The target is a dehydrogenase domain from Clostridiales Family XVII. Incertae Sedis, and the binder is a nanobody.

Target sequence: MIAIARLADEARAEQMGQLFQTLLGLPPEQQREQMQALIGQMAEQATDAEYLALCRTNMTLAAQLPEPVLQGFLDLRRQAVAALPAAWQERDQRLLMEAFRTLPESVQAPIGRVMGL
Starting nanobody: QVQLVESGGGLVQAGGSLRLSCAASGRLSGILYTGWFRQAPGKEREIVGAILIRINFNYYADSVRGRVTISRDYAQNTVYLQMNSLKPEDTAVYYCAARIEEDDDDSGDFTYSIYWGQGTQVTVSS

Modelled complex:
Amino acid sequence: MIAIARLADEARAEQMGQLFQTLLGLPPEQQREQMQALIGQMAEQATDAEYLALCRTNMTLAAQLPEPVLQGFLDLRRQAVAALPAAWQERDQRLLMEAFRTLPESVQAPIGRVMGL
Amino acid sequence: QVQLVESGGGLVQAGGSLRLSCAASGRLSGILYTGWFRQAPGKEREIVGAILIRINFNYYADSVRGRVTISRDYAQNTVYLQMNSLKPEDTAVYYCAARIEEDDDDSGDFTYSIYWGQGTQVTVSS
């Protein structure tokens, strides 16, 4: 995960797209477990810059999903984060919102609609 | 502009099968996903399934998983929904949809448009 954060934007999007495909092919409980492991690794090991790069790319890909699919993904991600230590949850919330504010309206709008922002 | 035209709806008995088609025409570059939604009387429109083009993944709603298959004929620009083991609760108007990314010349950002067909009625009798 951390090495993917260091790739150029296009290469990072390609690698994260393949991860996204693999994740969506799993049963929901396994999706949640994989998300928890990946976000935990980011929260423990990534710099803020690496964390933001991953968040920006992930939101860009997720914004392209049908809204019901995006809603399900965001619900599982929320559950995964809730299972992490409180300090890691706070780091995720802060960096997720920081990344969100840097993204174009074409990405912000679908995510904001689903999240109630 | 993009036009989507559904066909293949009708009356079918419970346990039966039906194949819906969605023919697409117009400017079709930049498709993010294409798929099927349905709306039963008194209910909100819900997703049935979609081909997520950018990540090469076929999504199906839990209520139809294992009973439907979505496929695409790229040469004919047609999306199919094969429905098997139909139940009365599958009765709805079925809509084809496509979400298409359109490049904004001024900003390097994209805009997204969702195009809908007019719908085709599927009625499953008990």

Both the structures and the verdicts on binding below were computed by structure prediction; none of them was measured.

The first mutant carried Y to F at position 112, in CDR3. Under this substitution, predicted binding to the target was unaffected. The binder's Y112 had lain against S106, a helix residue of the target, and F112 did the same. The ring was kept and only the hydroxyl went, so that hydroxyl probably contributed little. Nearby, the binder's D109 lost its hydrogen bond to S106 and its contact with the target's P104, yet the prediction did not suffer. The starting design remained the current lead.

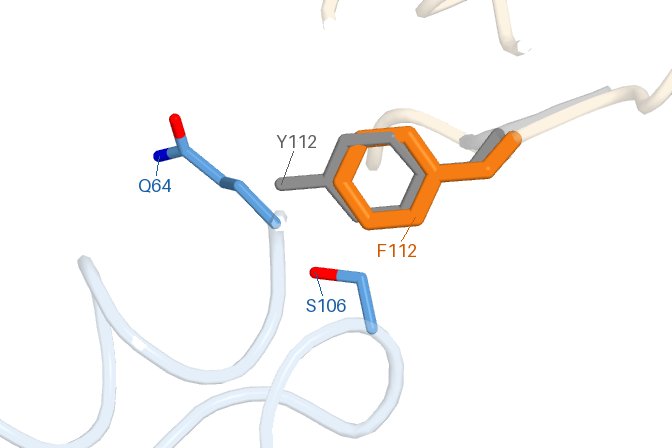
Close-up of Y to F at position 112, with the old side chain in gray, the new one in orange and the target's Q64 and S106 in blue. In every panel, a dashed line is a polar contact in that particular model; the text goes by what most predictions agree on, which may be fewer bonds.

The next mutant had F to Q at position 110, also in CDR3. This variant was predicted to bind the target better. F110 had made only slight contact with the target's S106. With Q110 in place, the binder's backbone at that position formed a hydrogen bond to S106, although neighboring Y112 gave up its own contact there. A polar side chain probably suits the surroundings of a serine better than a greasy ring that buries little. Q110 was carried forward in the new lead.

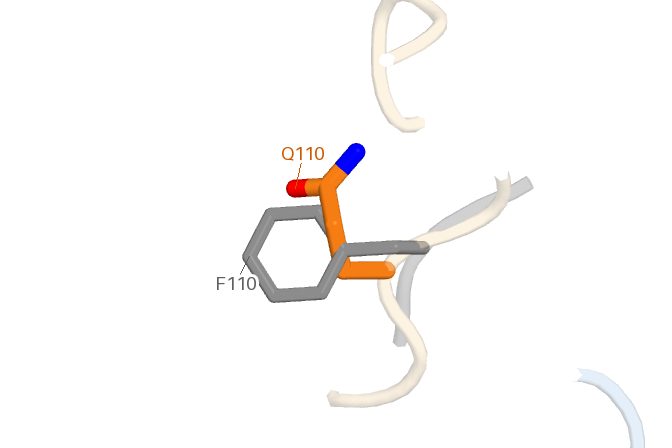
Close-up of F to Q at position 110, where no target residue is close enough to be drawn.

Then came D to R at position 109 in CDR3. Engineered into the current lead, the substitution was predicted to loosen binding to the target. D109 had packed against the target's P104 and hydrogen-bonded to S106; R109 held no steady contact with the target at all. The loss of both interactions is the likely reason for the drop. The lead stayed as it was, with D109.

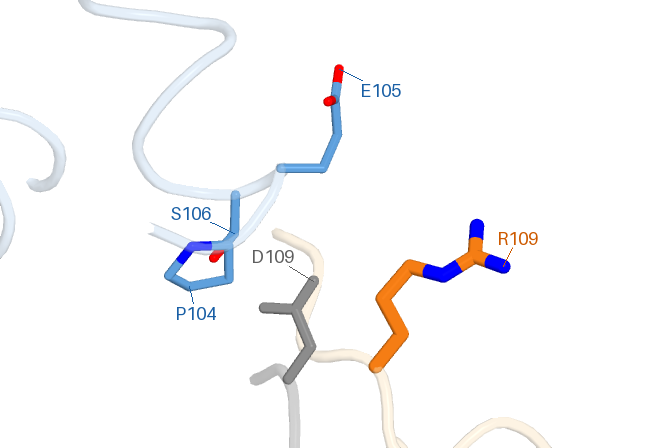
Close-up of D to R at position 109, with the target's P104, E105 and S106 drawn.

Position 33, in CDR1, was changed from Y to W. Under this substitution, binding to the target was predicted to be better. Y33 had packed on L65 and P66, two nonpolar residues in a loop of the target, and W33 packed on the same pair. The contacts were the same in kind, so the gain plausibly reflects the larger aromatic surface that tryptophan offers to a leucine and a proline. W33 joined Q110 in the new lead.

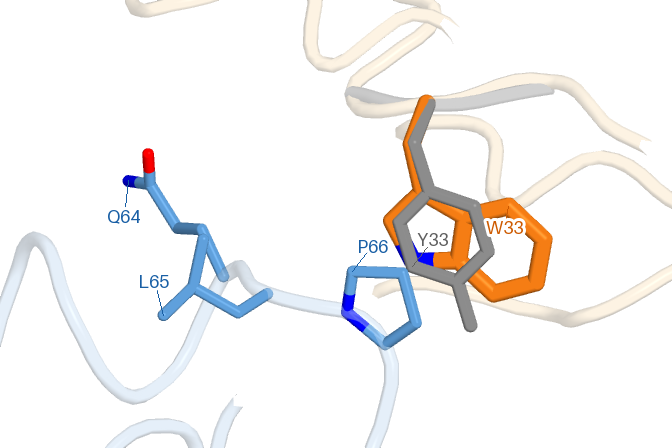
Close-up of Y to W at position 33, with the target's Q64, L65 and P66 drawn.

The following mutant combined two CDR2 substitutions, R to D at position 54 and F to Q at position 57. The variant was predicted to bind the target far worse. F57 had packed on the target's Q21, L24 and G25. Q57 kept Q21, adding a side-chain hydrogen bond to its backbone, but lost L24 and G25. Position 54 only grazed the target's Q64 before and after. The binder's I55 also shifted, gaining L24 but losing G17 and its backbone hydrogen bond to Q21. Losing an aromatic ring from a partly nonpolar patch may explain much of this, but the reversal of charge at 54 came with it, and the two effects cannot be separated. The lead was unchanged.

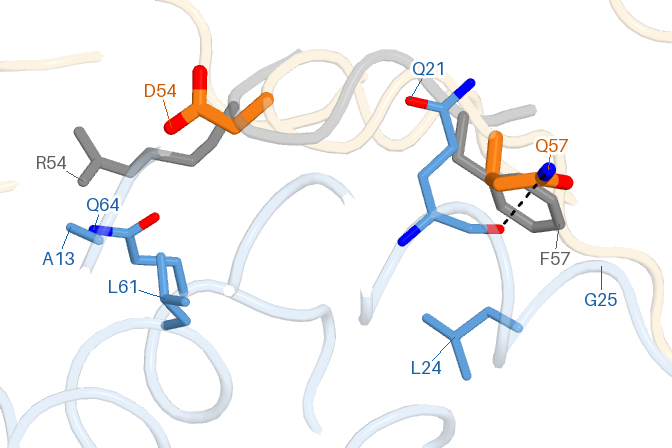
Close-up of F to Q at position 57 and R to D at position 54, with the target's A13, Q21, L24, G25, L61 and Q64 drawn.

Two CDR3 substitutions were then made together, R to E at position 99 and Y to H at position 112. Engineered into the current lead, the pair was predicted to tighten binding to the target. The contacts do not readily explain it. R99 had hydrogen-bonded through its side chain to the backbone of the target's A63, while E99 merely brushed L65. H112 touched A63, Q64 and S106 only lightly, and D109 lost its contacts with P104 and S106. On the other side of the ledger, the binder's framework residue F37 now packed on the target's P68. In the starting design R99 had also sat near the target's R113, so relief of like charges is one possible factor. E99 and H112 both went into the new lead, with neither earning separate credit.

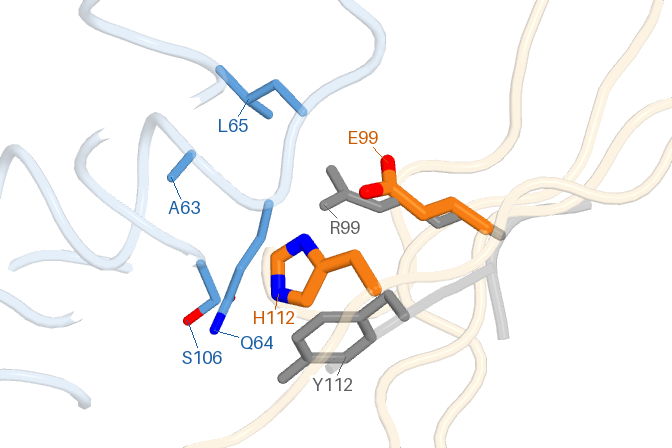
Close-up of R to E at position 99 and Y to H at position 112, with the target's A63, Q64, L65 and S106 drawn.

In CDR2, R to V at position 54 was tried alone. Under this substitution, predicted binding to the target was about the same. R54 had scarcely met the target's Q64, whereas V54 packed against it. That extra contact brought no predicted benefit, perhaps because a small nonpolar side chain gains little from a polar glutamine. R54 stayed in the lead.

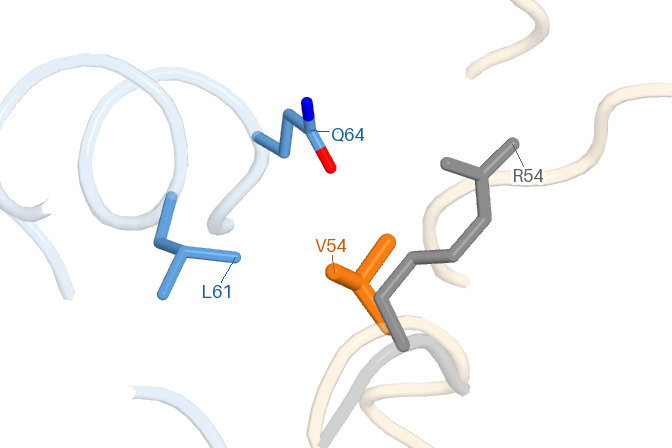
Close-up of R to V at position 54, with the target's L61 and Q64 drawn.

The next mutant paired L to F at position 32, in CDR1, with Y to V at position 59, in CDR2. The variant was predicted to bind the target worse. F32 packed on the target's Q64 just as L32 had. Y59 had packed on V69, and the smaller V59 hardly reached it. The lost contact at 59 is the more visible suspect, but the substitution at 32 was never separated from it. The lead kept L32 and Y59.

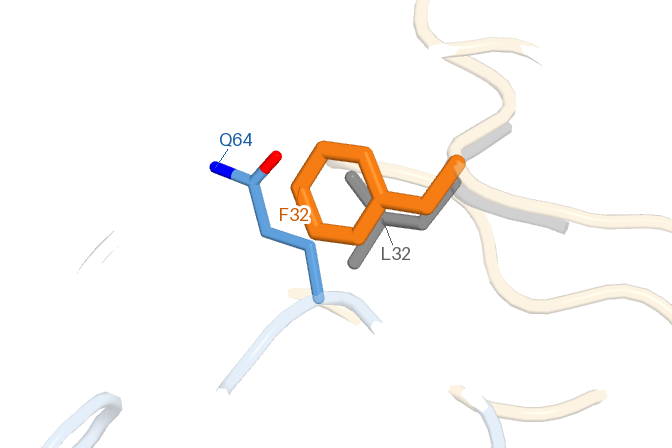
Close-up of L to F at position 32, with the target's Q64 drawn.

Position 110 was revisited with Q to N. Engineered into the current lead, the substitution was predicted to preserve binding to the target. Q110 by this stage made only light contact with the target's S106, and N110 did likewise. Both side chains are polar amides differing by one carbon in length, which fits the flat result. Q110 was retained.

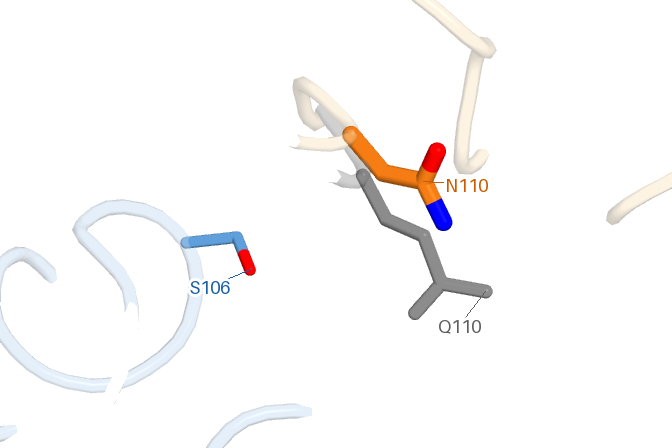
Close-up of Q to N at position 110, with the target's S106 drawn.

R to V at position 54 returned, this time with H to F at position 112. Under this pair, predicted binding to the target was again unaffected. V54 packed on the target's Q64 as before. H112 had lightly touched A63, Q64 and S106, and F112 had no steady contact with the target. Such weak contacts were probably worth little to begin with. The lead did not change.

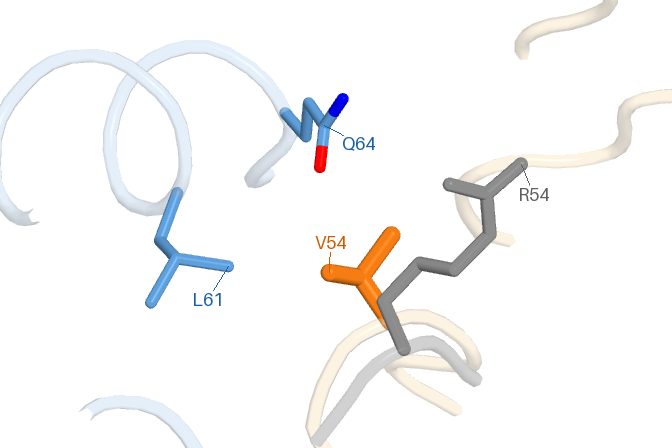
Close-up of R to V at position 54, with the target's L61 and Q64 drawn.

Another pair put L to R at position 52, in CDR2, together with D to V at position 109, in CDR3. The variant was predicted to bind the target far worse. L52 had packed on the target's P66, while D109 had no steady contact left to lose. The mutant's placement on the target was too uncertain for its new contacts to be read. A long, charged side chain in place of leucine beside a proline is a plausible cause, though the valine at 109 cannot be excluded. L52 and D109 remained in the lead.

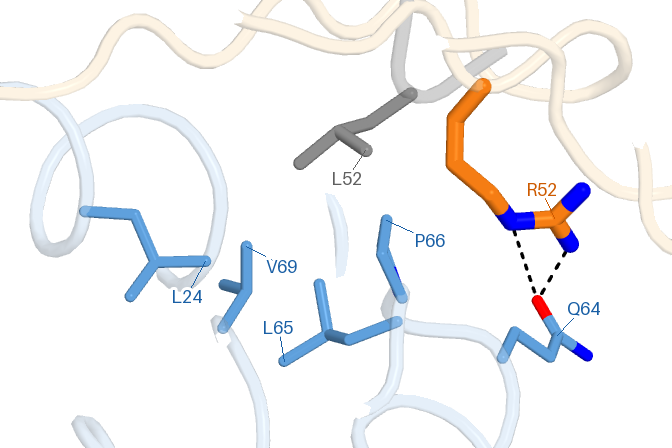
Close-up of L to R at position 52, with the target's L24, Q64, L65, P66 and V69 drawn.

In CDR2, R to Y at position 54 was combined with Y to R at position 59. Engineered into the current lead, the two were predicted to loosen binding to the target severely. Again the model could not place the mutant reliably, so no new contacts can be described. Y59 had packed on the target's V69, and a charged arginine is a poor match for a valine. That may have mattered, but the tyrosine at 54 arrived at the same time. The lead stood.

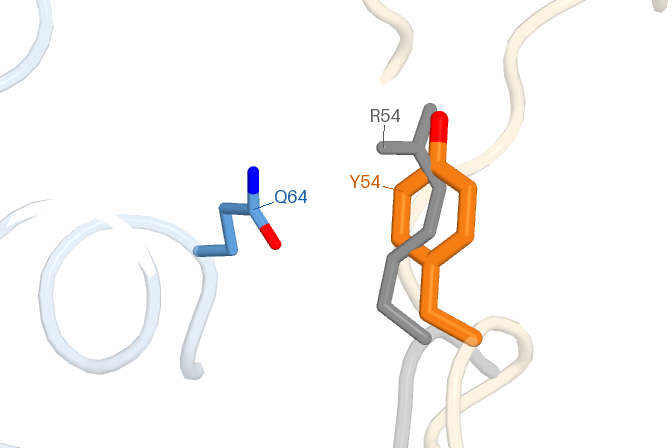
Close-up of R to Y at position 54, with the variant laid onto the earlier design's pose and the target's Q64 drawn.

Positions 52 and 109 were changed together once more, now with L to I at 52 and D to R at 109. Under this pair, binding to the target was predicted to be better. I52 packed on both L65 and P66 of the target, where L52 had met only P66. R109 formed a salt bridge with the target's E105, and the binder's R54 now packed on L61. Opposite charges at 109 and E105 offer a reasonable explanation, but the isoleucine may have contributed too. The same arginine had looked harmful earlier, when D109 still held P104 and S106; by now those contacts were gone. I52 and R109 entered the new lead.

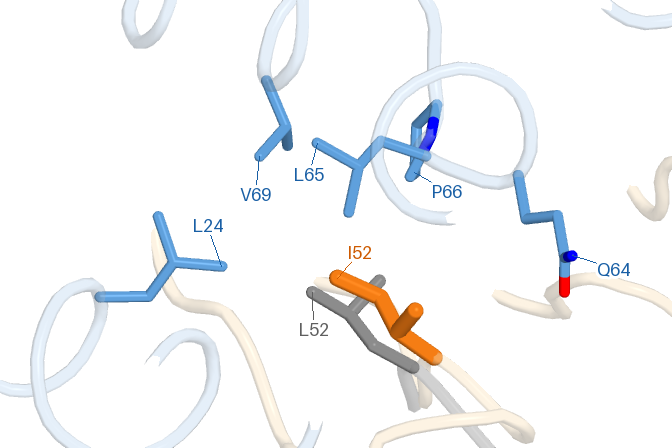
Close-up of L to I at position 52, with the target's L24, Q64, L65, P66 and V69 drawn.

The next mutant had E to D at position 101, in CDR3. The variant was predicted to bind the target about as well. E101 had just touched the target's S106, and the shorter D101 had no steady contact. The charge was the same and little contact was at stake, so a neutral result is unsurprising. E101 was kept.

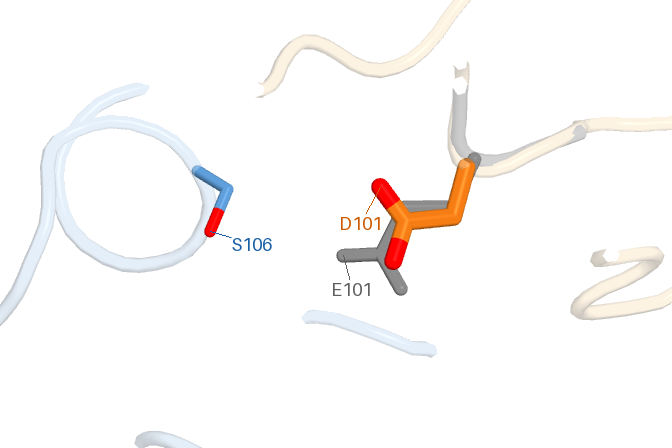
Close-up of E to D at position 101, with the target's S106 drawn.

R to V at position 54 was then paired with I to V at position 114, in CDR3. Engineered into the current lead, the pair was predicted to preserve binding to the target. Both R54 and V54 packed on the target's L61 and Q64, and position 114 had no steady target contact with either side chain. Nothing at the interface was visibly altered, and the lead carried on unchanged.

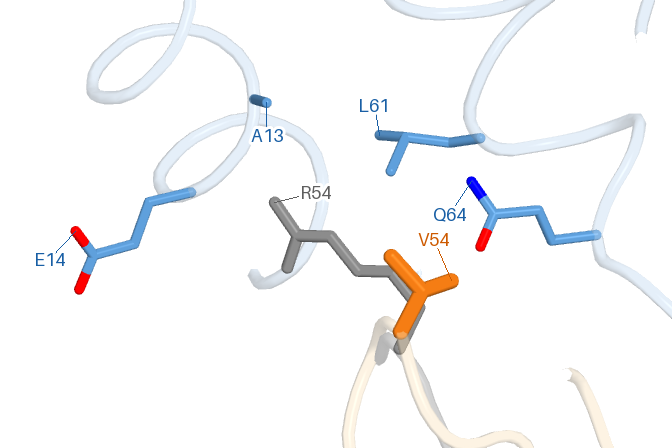
Close-up of R to V at position 54, with the target's A13, E14, L61 and Q64 drawn.

R to V at position 54 was also made by itself in this same lead. Under the substitution, predicted binding to the target was unaffected. V54 once more packed on the target's L61 and Q64, as R54 had. The positive charge therefore seems dispensable here, and R54 stayed.

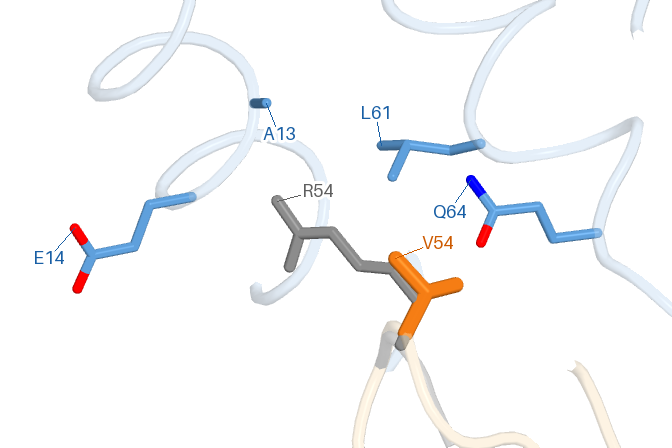
Close-up of R to V at position 54 alone, with the target's A13, E14, L61 and Q64 drawn.

The best design overall was thus the lead carrying W33, I52, E99, R109, Q110 and H112, predicted to bind far better than the starting nanobody.

Final nanobody: QVQLVESGGGLVQAGGSLRLSCAASGRLSGILWTGWFRQAPGKEREIVGAIIIRINFNYYADSVRGRVTISRDYAQNTVYLQMNSLKPEDTAVYYCAAEIEEDDDDSGRQTHSIYWGQGTQVTVSS

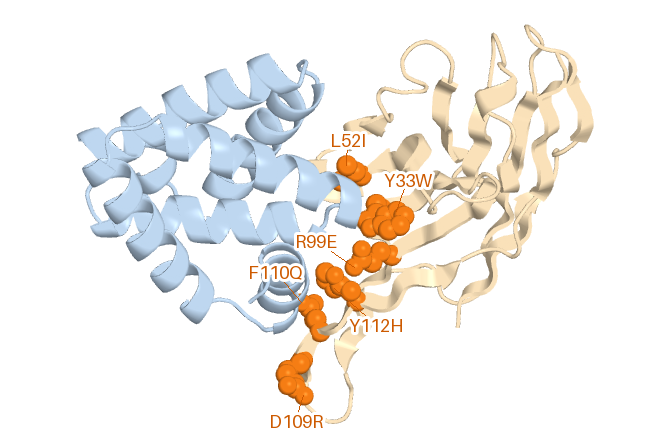
The whole final complex, with the target in pale blue, the binder in pale orange and the side chains that differ from the start as orange spheres.

What the predictions favor for this target is a mostly nonpolar face from CDR1 and CDR2, set against the target's L65, P66, V69 and L24. Position 33 wants a large aromatic, with tryptophan favored over tyrosine. Position 52 appears to want a nonpolar side chain, leucine or isoleucine, and arginine is best avoided. Positions 57 and 59 seem to want their aromatics, since each mutant that lost one was predicted to be worse. Except at 33, these lessons rest on paired substitutions and stay provisional. In the final model, the binder's I55 and N56 also hold Q21 through backbone hydrogen bonds, and I47 packs on P66 and P68; none of the three was varied.

Position 54 accepts arginine or valine equally well; aspartate and tyrosine appeared only in pairs that did badly. In CDR3, position 110 favors a polar amide, glutamine or asparagine, over phenylalanine. Position 109 depends on its surroundings: arginine is attractive where it can reach the target's E105, but not where it displaces an aspartate that is already well engaged. Position 112 tolerates several side chains, and glutamate at 99 is supported only alongside histidine at 112. The main things to avoid are charge pressed against the nonpolar loop and the loss of aromatic surface from CDR2.